# Substitutions in a minibinder against a phasin domain protein

The target is a phasin domain-containing protein from *Arhodomonas aquaeolei*.

Target sequence: METGPETPSMPRPDWSAMLTPQRELMEAWLGFAEQLTRLHMDTMRRCMELALEETRCMMAVHDERSLQDYWQHQRGFLEELDTTIGQELQGVRSLGERLAREVTHTAPAGEGETRANDAA

Starting binder: SELIEEIKRLAEETQREYDEIVKRYEELSKDDEGLKETFKFFKEFILKMRDKPRKFLSILYKALSS

Here is the predicted structure of the unmutated complex.
């Protein structure tokens, strides 16, 4: 990681330094992919648990009273489903925003600095 | 009969709640391709959750009404 201000005096190009921005971008993408995968797996696990609970409640229905009990419990399932999906989408948004910042921060701002030099 | 009407009403409210969840998250995700892709997947799950118990319980409801 030899992109510091003293680097111009080096006699030989450092292969690691030449690849450092590309490596950092790849690490950002891999981190994003890992975190997104964990988020989706957790959400899928929670959804599968909800589906199993729903099935157990449905299998308990035998008459009008148990049918009423089934529908009364549905509000709790809906709240958990709403929470689960909302947390998933918020997590995806947060991870995407973080990746965008990491990509922008890591990518050289040469074009942006060119515009900033207008003040001369 | 009145119990059956209450059950039917609860079932209709539940179905509407599923549809409202889909509508809300479709709106929240419409301007972001990543969110749209994610919700497209979970939309299928939500609709399956809505429809599966409805089909089973519709059969039971008809049996109780006859």
């Amino acid at each position: 990681m030899e992109t510091g201000p003293e680097t111009p005096s080096m006699p030989r190009p450092d292969w690691s330094a030449m690849l450092t921005p590309q490596r950092e971008l790849m690490e950002a993408w891999l981190g994003f992919a890992e975190q997104l995968t964990r988020l989706h797996m957790d959400t899928m696990r929670r959804c599968m648990e909800l589906a199993l609970e729903e099935t157990r409640c449905m299998m308990a229905v035998h008459d009008e009273r148990s049918l009423q009990d089934y529908w009364q419990h549905q509000r709790g399932f809906l709240e958990e489903l709403d929470t689960t999906i909302g947390q998933e989408l918020q997590g995806v948004r947060s991870l995407g925003e973080r990746l965008a910042r990491e990509v922008t921060h890591t990518a050289p701002a040469g074009e942006g600095e060119t515009r900033a030099n207008d003040a001369a | 009969s009145e119990l059956i009407e209450e059950i039917k009403r609860l079932a209709e409210e539940t179905q509407r709640e599923y549809d409202e969840i889909v509508k809300r998250y479709e709106e929240l995700s419409k301007d972001d391709e990543g969110l749209k892709e994610t919700f497209k997947f979970f939309k299928e799950f939500i609709l399956k959750m809505r429809d599966k118990p409805r089909k089973f319980l519709s059969i039971l409801y008809k049996a109780l009404s006859s």

All structures and outcomes here are computed, with each design judged at its predicted interface, and none is measured.

## Step 1: E6T/R24Q/L64Y

In the starting binder, E6 hydrogen-bonds to target Q68, R24 forms a salt bridge with target D82, and L64 rests against target E64.

Predicted affinity decreases sharply, and the variant cannot be placed reliably on the target. Glutamine lacks arginine's charge and threonine lacks glutamate's reach, so weakened polar anchoring is a plausible cause.

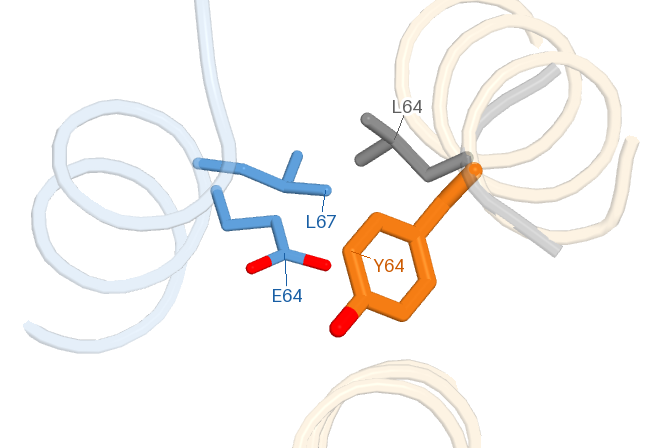
L64Y beside target E64 and L67, overlaid on the earlier pose, with the old side chain gray, the new one orange and target residues blue. Each close-up shows one of several predicted models, with close polar atoms joined by dashes; the text follows the consensus of the predictions, so the two can differ.

## Step 2: I4K/I21V/L35Y

Binder I4 touches target E64, I21 touches target D82, and L35 lies against the target's L89, V92 and R93.

Computed binding goes down a long way. K4 gains a salt bridge to E64, but V21 shifts to target L78 and Y35 keeps only V92. A rigid ring may fit this patch less well than leucine does.

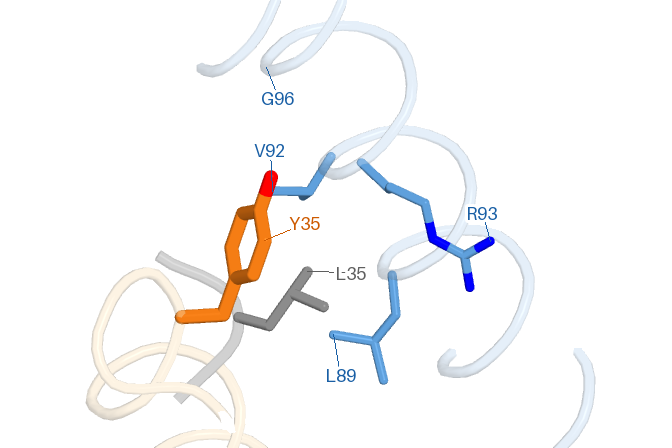
L35Y with target L89, V92, R93 and G96.

## Step 3: L10M/T14V/Y25H

On the binder's first helix, L10 meets target W71, and T14 meets target W71 and Q74. Y25 hydrogen-bonds to the target's D82 and contacts I85, G86 and L89.

Predicted affinity increases, making this the running best. M10 adds target Q68 and Q72, V14 adds target L78, and H25 retains a hydrogen bond to D82. Valine has a methyl where threonine has a hydroxyl, which probably suits the nonpolar surface between W71 and L78, though the credit cannot be divided.

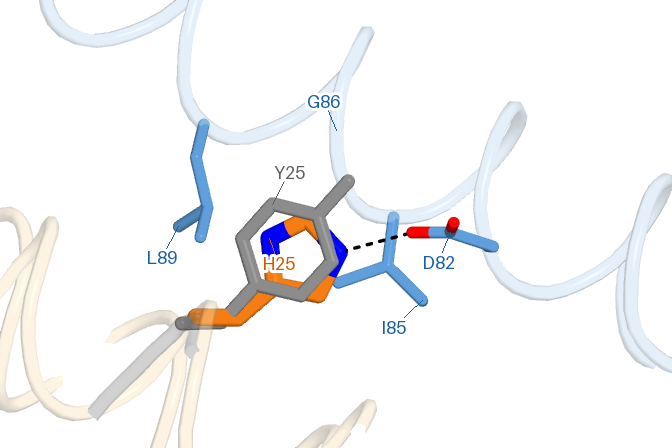
Y25H with target D82, I85, G86 and L89.

## Step 4: Y18K/F39Y/L64F

Binder Y18 covers target L78 and L81, F39 covers target I85 and L89, and L64 touches target D63 and E64.

The result is a large decrease in predicted affinity. Y39 keeps its partners and F64 adds target L67, but K18 loses L81, and binder K52 loses its hydrogen bonds to target A51 and T55. Placing a charge beside the target's leucines may be costly.

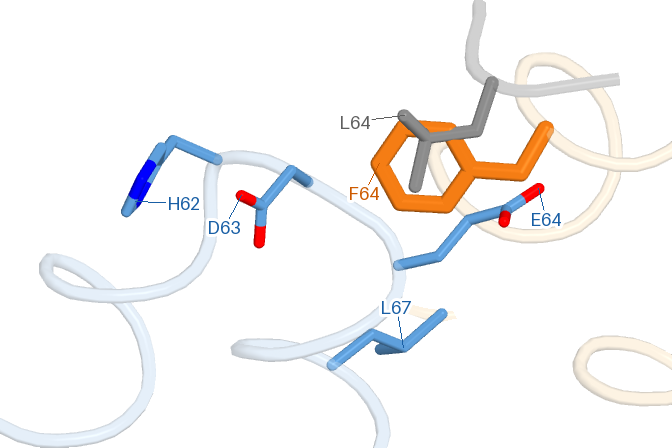
L64F with target H62, D63, E64 and L67.

## Step 5: Y18V/K52N

Binder Y18 sits on target L78 and L81, while K52 hydrogen-bonds to target T55 and the backbone of A51.

Computed binding goes down steeply, leaving no dependable pose. Both replacements are shorter and may fail to reach the target.

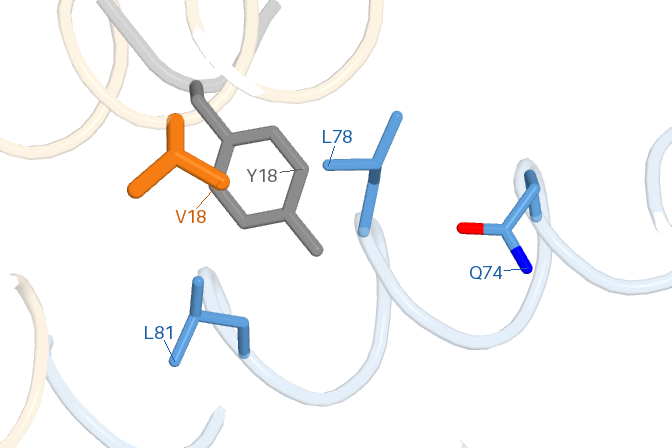
Y18V with target Q74, L78 and L81.

## Step 6: E17D/F42Y/F56Y

Binder E17 leans on target L78, F42 on target T43, C47, I85 and E88, and F56 on target M58.

Predicted affinity is essentially unchanged, and the running best stays. Y42 keeps the same neighbors, Y56 adds target M59, D17 only grazes L78, and binder Y18 slips off target L81. The added hydroxyls seem tolerated, unless gains and losses cancel.

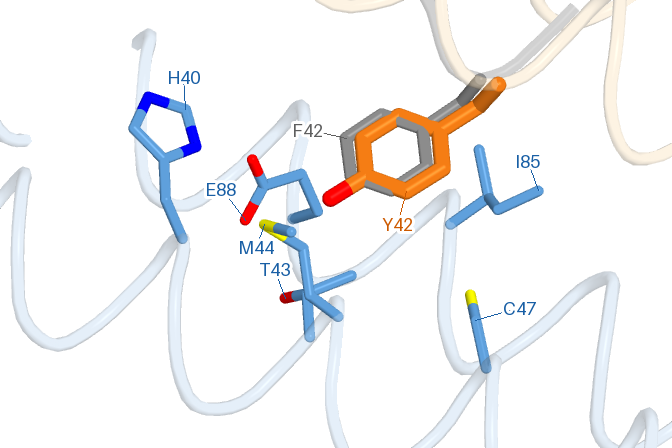
F42Y with target T43, C47, I85 and E88.

## Step 7: V14G/E17A/Y18L

Binder V14, E17 and Y18 all contact target L78. V14 also reaches the target's W71 and Q74, and Y18 its L81.

Predicted affinity decreases greatly, and no convincing complex emerges. Shrinking these side chains together probably uncovers a hydrophobic patch, and glycine also tends to destabilize helices.

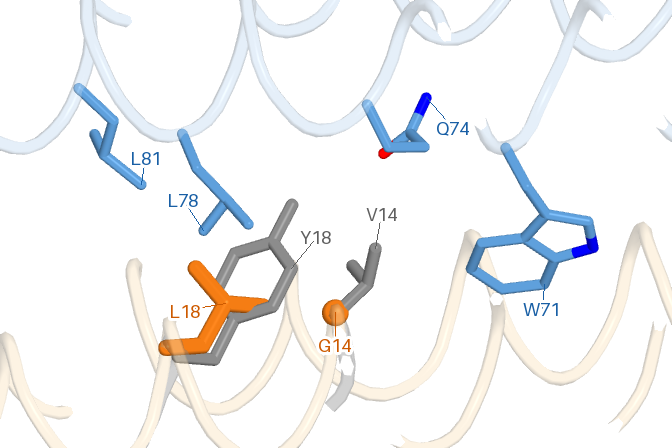
Y18L and V14G, overlaid on the earlier pose, with target W71, Q74, L78 and L81.

## Step 8: I7V/F39I/L57G

Binder I7 contacts target L67 and Q68, F39 contacts target I85 and L89, and L57 contacts target Y70 and W71.

Computed binding goes down by a wide margin. V7 trades Q68 for W71, I39 loses I85, and G57 has no lasting partner. A new salt bridge from binder D32 to target R93 apparently cannot offset the lost nonpolar bulk.

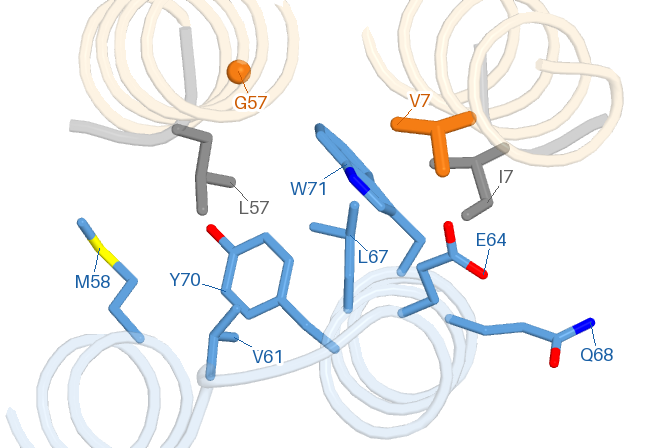
I7V and L57G with target L67, Q68, Y70 and W71.

## Step 9: F42L/L60D

On the binder's second helix, F42 lies among target T43, C47, I85 and E88, and L60 touches target V61, a loop residue.

Computed binding goes up, and both substitutions enter the running best. L42 leaves T43 and C47, keeps I85 and E88, and gains target L89. D60 makes no persistent contact. Leucine may nest better against I85 and L89, but with several contacts lost elsewhere, the gain is hard to explain.

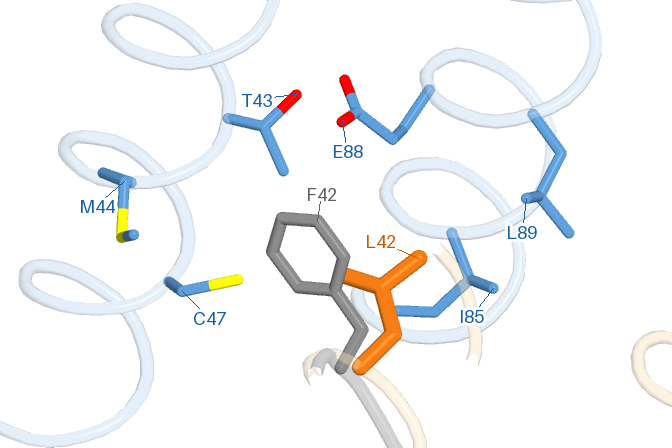
F42L with target T43, C47, I85, E88 and L89.

## Step 10: R24N/T38Q/P53L

Binder R24 pairs with target D82, T38 sits against target E88 and L89, and P53 meets target M58, Y70 and W71.

A steep decrease in predicted affinity follows, with the binder's placement uncertain. As in step 1, the arginine's charge is gone, which makes the salt bridge a suspect without clearing the other substitutions.

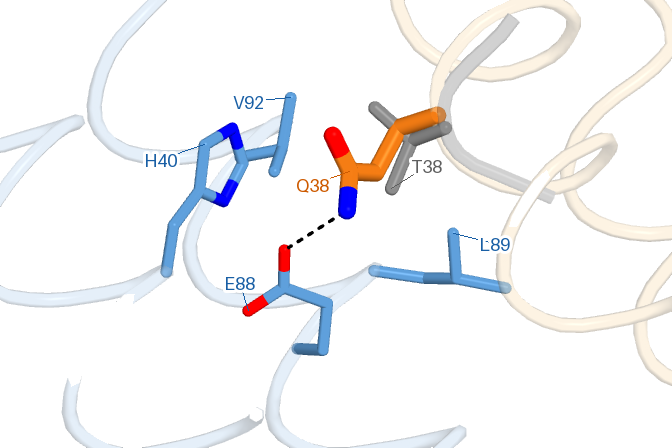
T38Q with target H40, E88, L89 and V92.

## Step 11: A11I/Y61I

Binder A11 sits against target W71, which binder Y61 only brushes.

Predicted affinity decreases. I11 still touches W71 without finding another partner, and I61 has no regular contact. Branched isoleucine may crowd the tryptophan, though the contacts give no clear explanation.

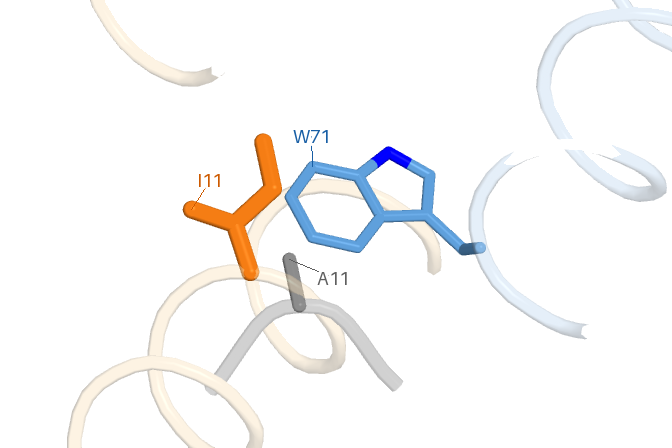
A11I with target W71.

## Step 12: V14Y/Q15N/R24L

Binder V14 fits against target W71, Q74 and L78, Q15 has no consistent partner, and R24 bridges to target D82.

Computed binding goes down heavily, and the pose becomes unreliable. Leucine cannot pair with an aspartate's charge, and tyrosine may be too large for valine's place.

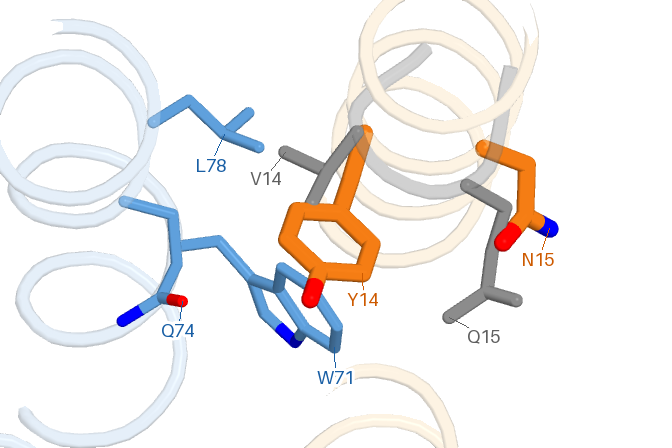
V14Y and Q15N, overlaid on the earlier pose, with target W71, Q74 and L78.

## Step 13: L3V/H25S/L35M

Binder L3 touches target E64 and Q68. H25 hydrogen-bonds to target D82 and rests on target I85 and L89, while L35 covers target L89, V92 and R93.

Here computed binding goes down. M35 preserves leucine's contacts, but V3 and S25 scarcely reach the target, and the hydrogen bond to D82 disappears. The shortened side chains are the likelier cause.

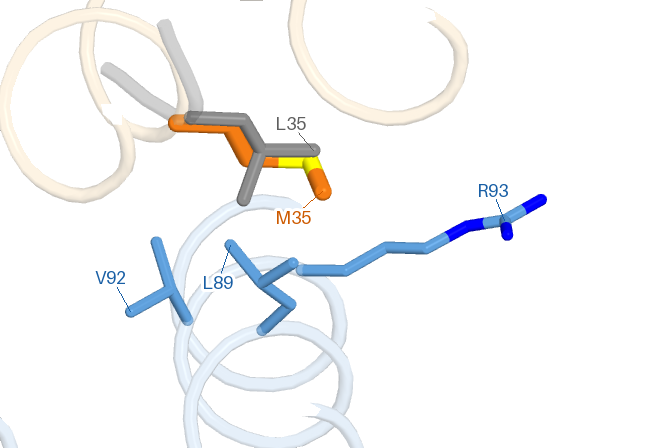
L35M with target L89, V92 and R93.

## Step 14: I4K/V14Y/M49V

Binder I4 grazes target E64, V14 contacts target W71, Q74 and L78, and M49 spans target A51 and E54.

Predicted affinity decreases substantially. K4 forms no salt bridge this time, Y14 keeps valine's partners, and V49 loses E54. Binder F45 also leaves target L81, and K52 loses its bond to target T55. Extra bulk on one helix and less on the other may unseat the binder.

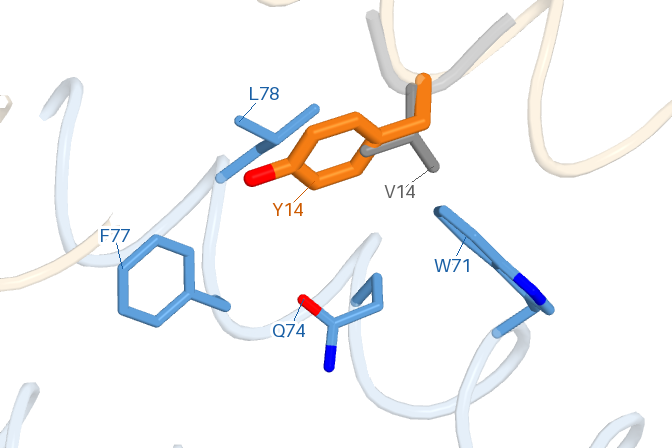
V14Y with target W71, Q74, F77 and L78.

## Step 15: L28M/F56M

The backbone of binder L28 hydrogen-bonds to target R93, and F56 lies on target M58 and M59.

Computed binding holds about level, so neither substitution is kept. M28 retains the bond, as expected for a backbone interaction. M56 keeps M58 and exchanges M59 for target V61 and Y70, suggesting that a flexible nonpolar chain can stand in for the ring.

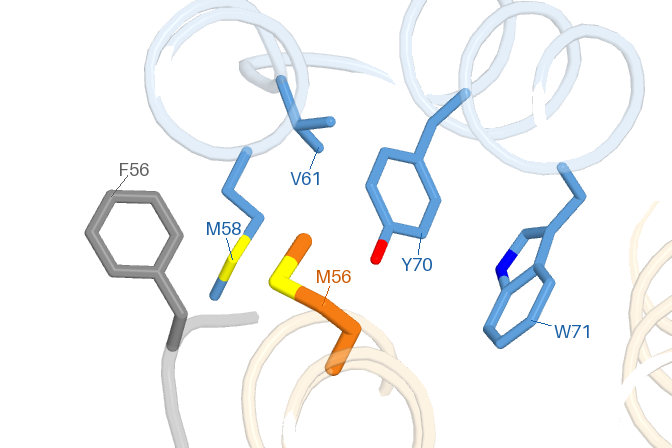
F56M with target M58, V61, Y70 and W71, the old binder overlaid on the new pose.

## Step 16: M10L/V14T/D60L

These substitutions restore the starting residues. Binder M10 contacts target Q68, W71 and Q72, V14 contacts target W71, Q74 and L78, and D60 has no stable partner.

Predicted affinity decreases. L60 regains target V61, but L10 keeps only W71, T14 loses L78, and binder K52 again loses target T55. This supports the idea that position 10, position 14 or both contribute to the gain in step 3.

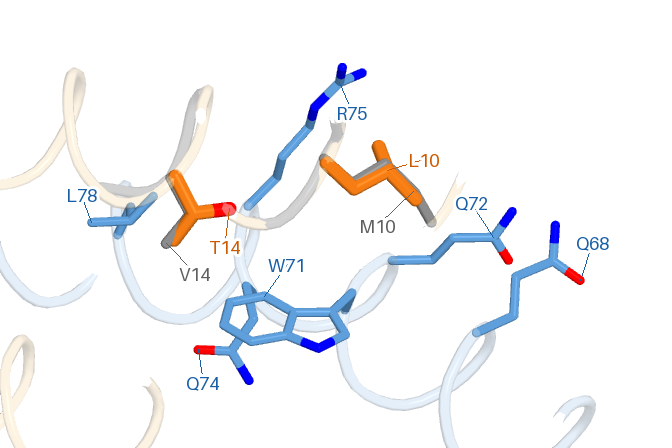
V14T and M10L with target Q68, W71, Q72, Q74 and L78.

## Step 17: M10K/P53F/D60L

Binder M10 lies along target Q68, W71 and Q72, P53 touches target M58, Y70 and W71, and D60 makes no lasting contact.

Computed binding goes up, giving a new running best. F53 contacts Y70 and W71, K10 keeps only W71, and L60 meets target L67. Binder H25 gains a hydrogen bond to the backbone of target D82. Phenylalanine probably suits its aromatic neighbors, and lysine's hydrocarbon stem can lie along tryptophan. Since D60L also appears in step 16, it does not ensure a gain.

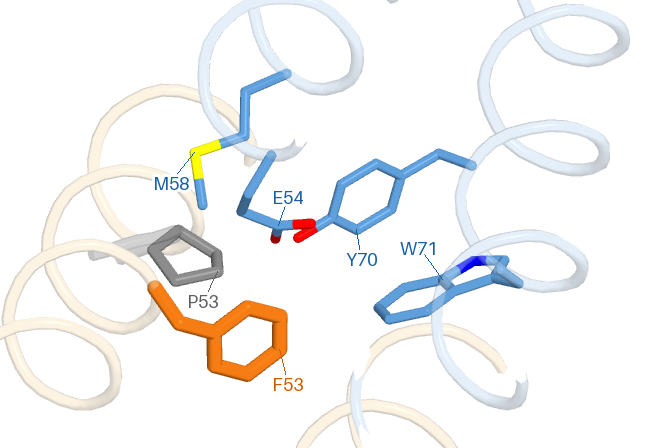
P53F with target E54, M58, Y70 and W71.

## Step 18: K10I/F45I/M49K

Binder K10 rests on target W71, F45 on target C47, A51 and L81, and M49 on target A51, E54 and F77.

Predicted affinity decreases markedly, and no trustworthy pose remains. Removing a ring and adding a charge probably disrupts packing on this largely hydrophobic surface, despite the nearby acidic E54.

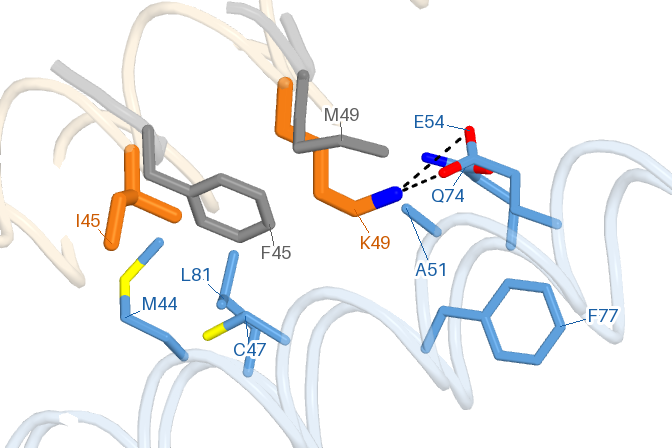
M49K and F45I with target C47, A51, E54, F77 and L81.

## What this target wants from a binder

The best design overall comes from step 17. It carries L10K/T14V/Y25H/F42L/P53F relative to the start, with far higher predicted affinity and a confidently modelled interface.

Final binder: SELIEEIKRKAEEVQREYDEIVKRHEELSKDDEGLKETFKFLKEFILKMRDKFRKFLSILYKALSS

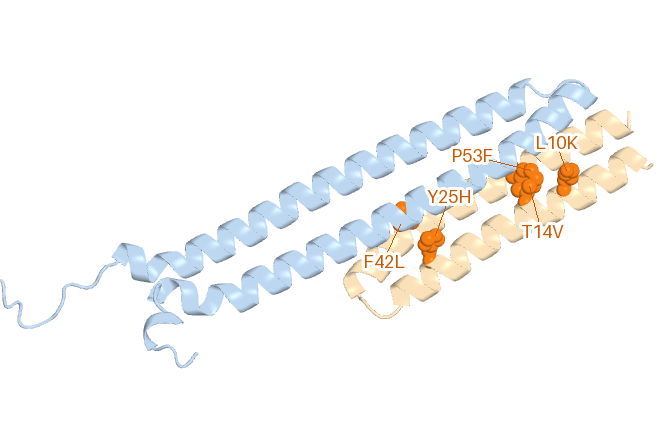
The final complex, with the target pale blue, the binder pale orange and side chains that differ from the start as orange spheres.

Because substitutions come in groups, each positional preference is an inference. The predictions favor nonpolar coverage of the target's helices. On the binder's first helix, that means I7 against target L67 and W71, compact V14 between target W71 and L78, and large Y18 over target L78 and L81. Long methionine or lysine is accommodated at binder position 10.

On the second helix, they favor leucines at 35 and 42 around target L89, F45 and M49 over target A51, L81 and F77, and aromatic F53 against target Y70 and W71. Binder position 56 appears to accept several large, mostly nonpolar side chains.

The favored polar anchors are binder R24 and H25 on target D82, and binder K52 on target T55. The predictions argue against neutralizing R24, shortening the residues at 18, 25, 45, 49 or 52, adding bulk at 11 or 14, putting charge at 18 or 49, and placing glycine in the contacting helices.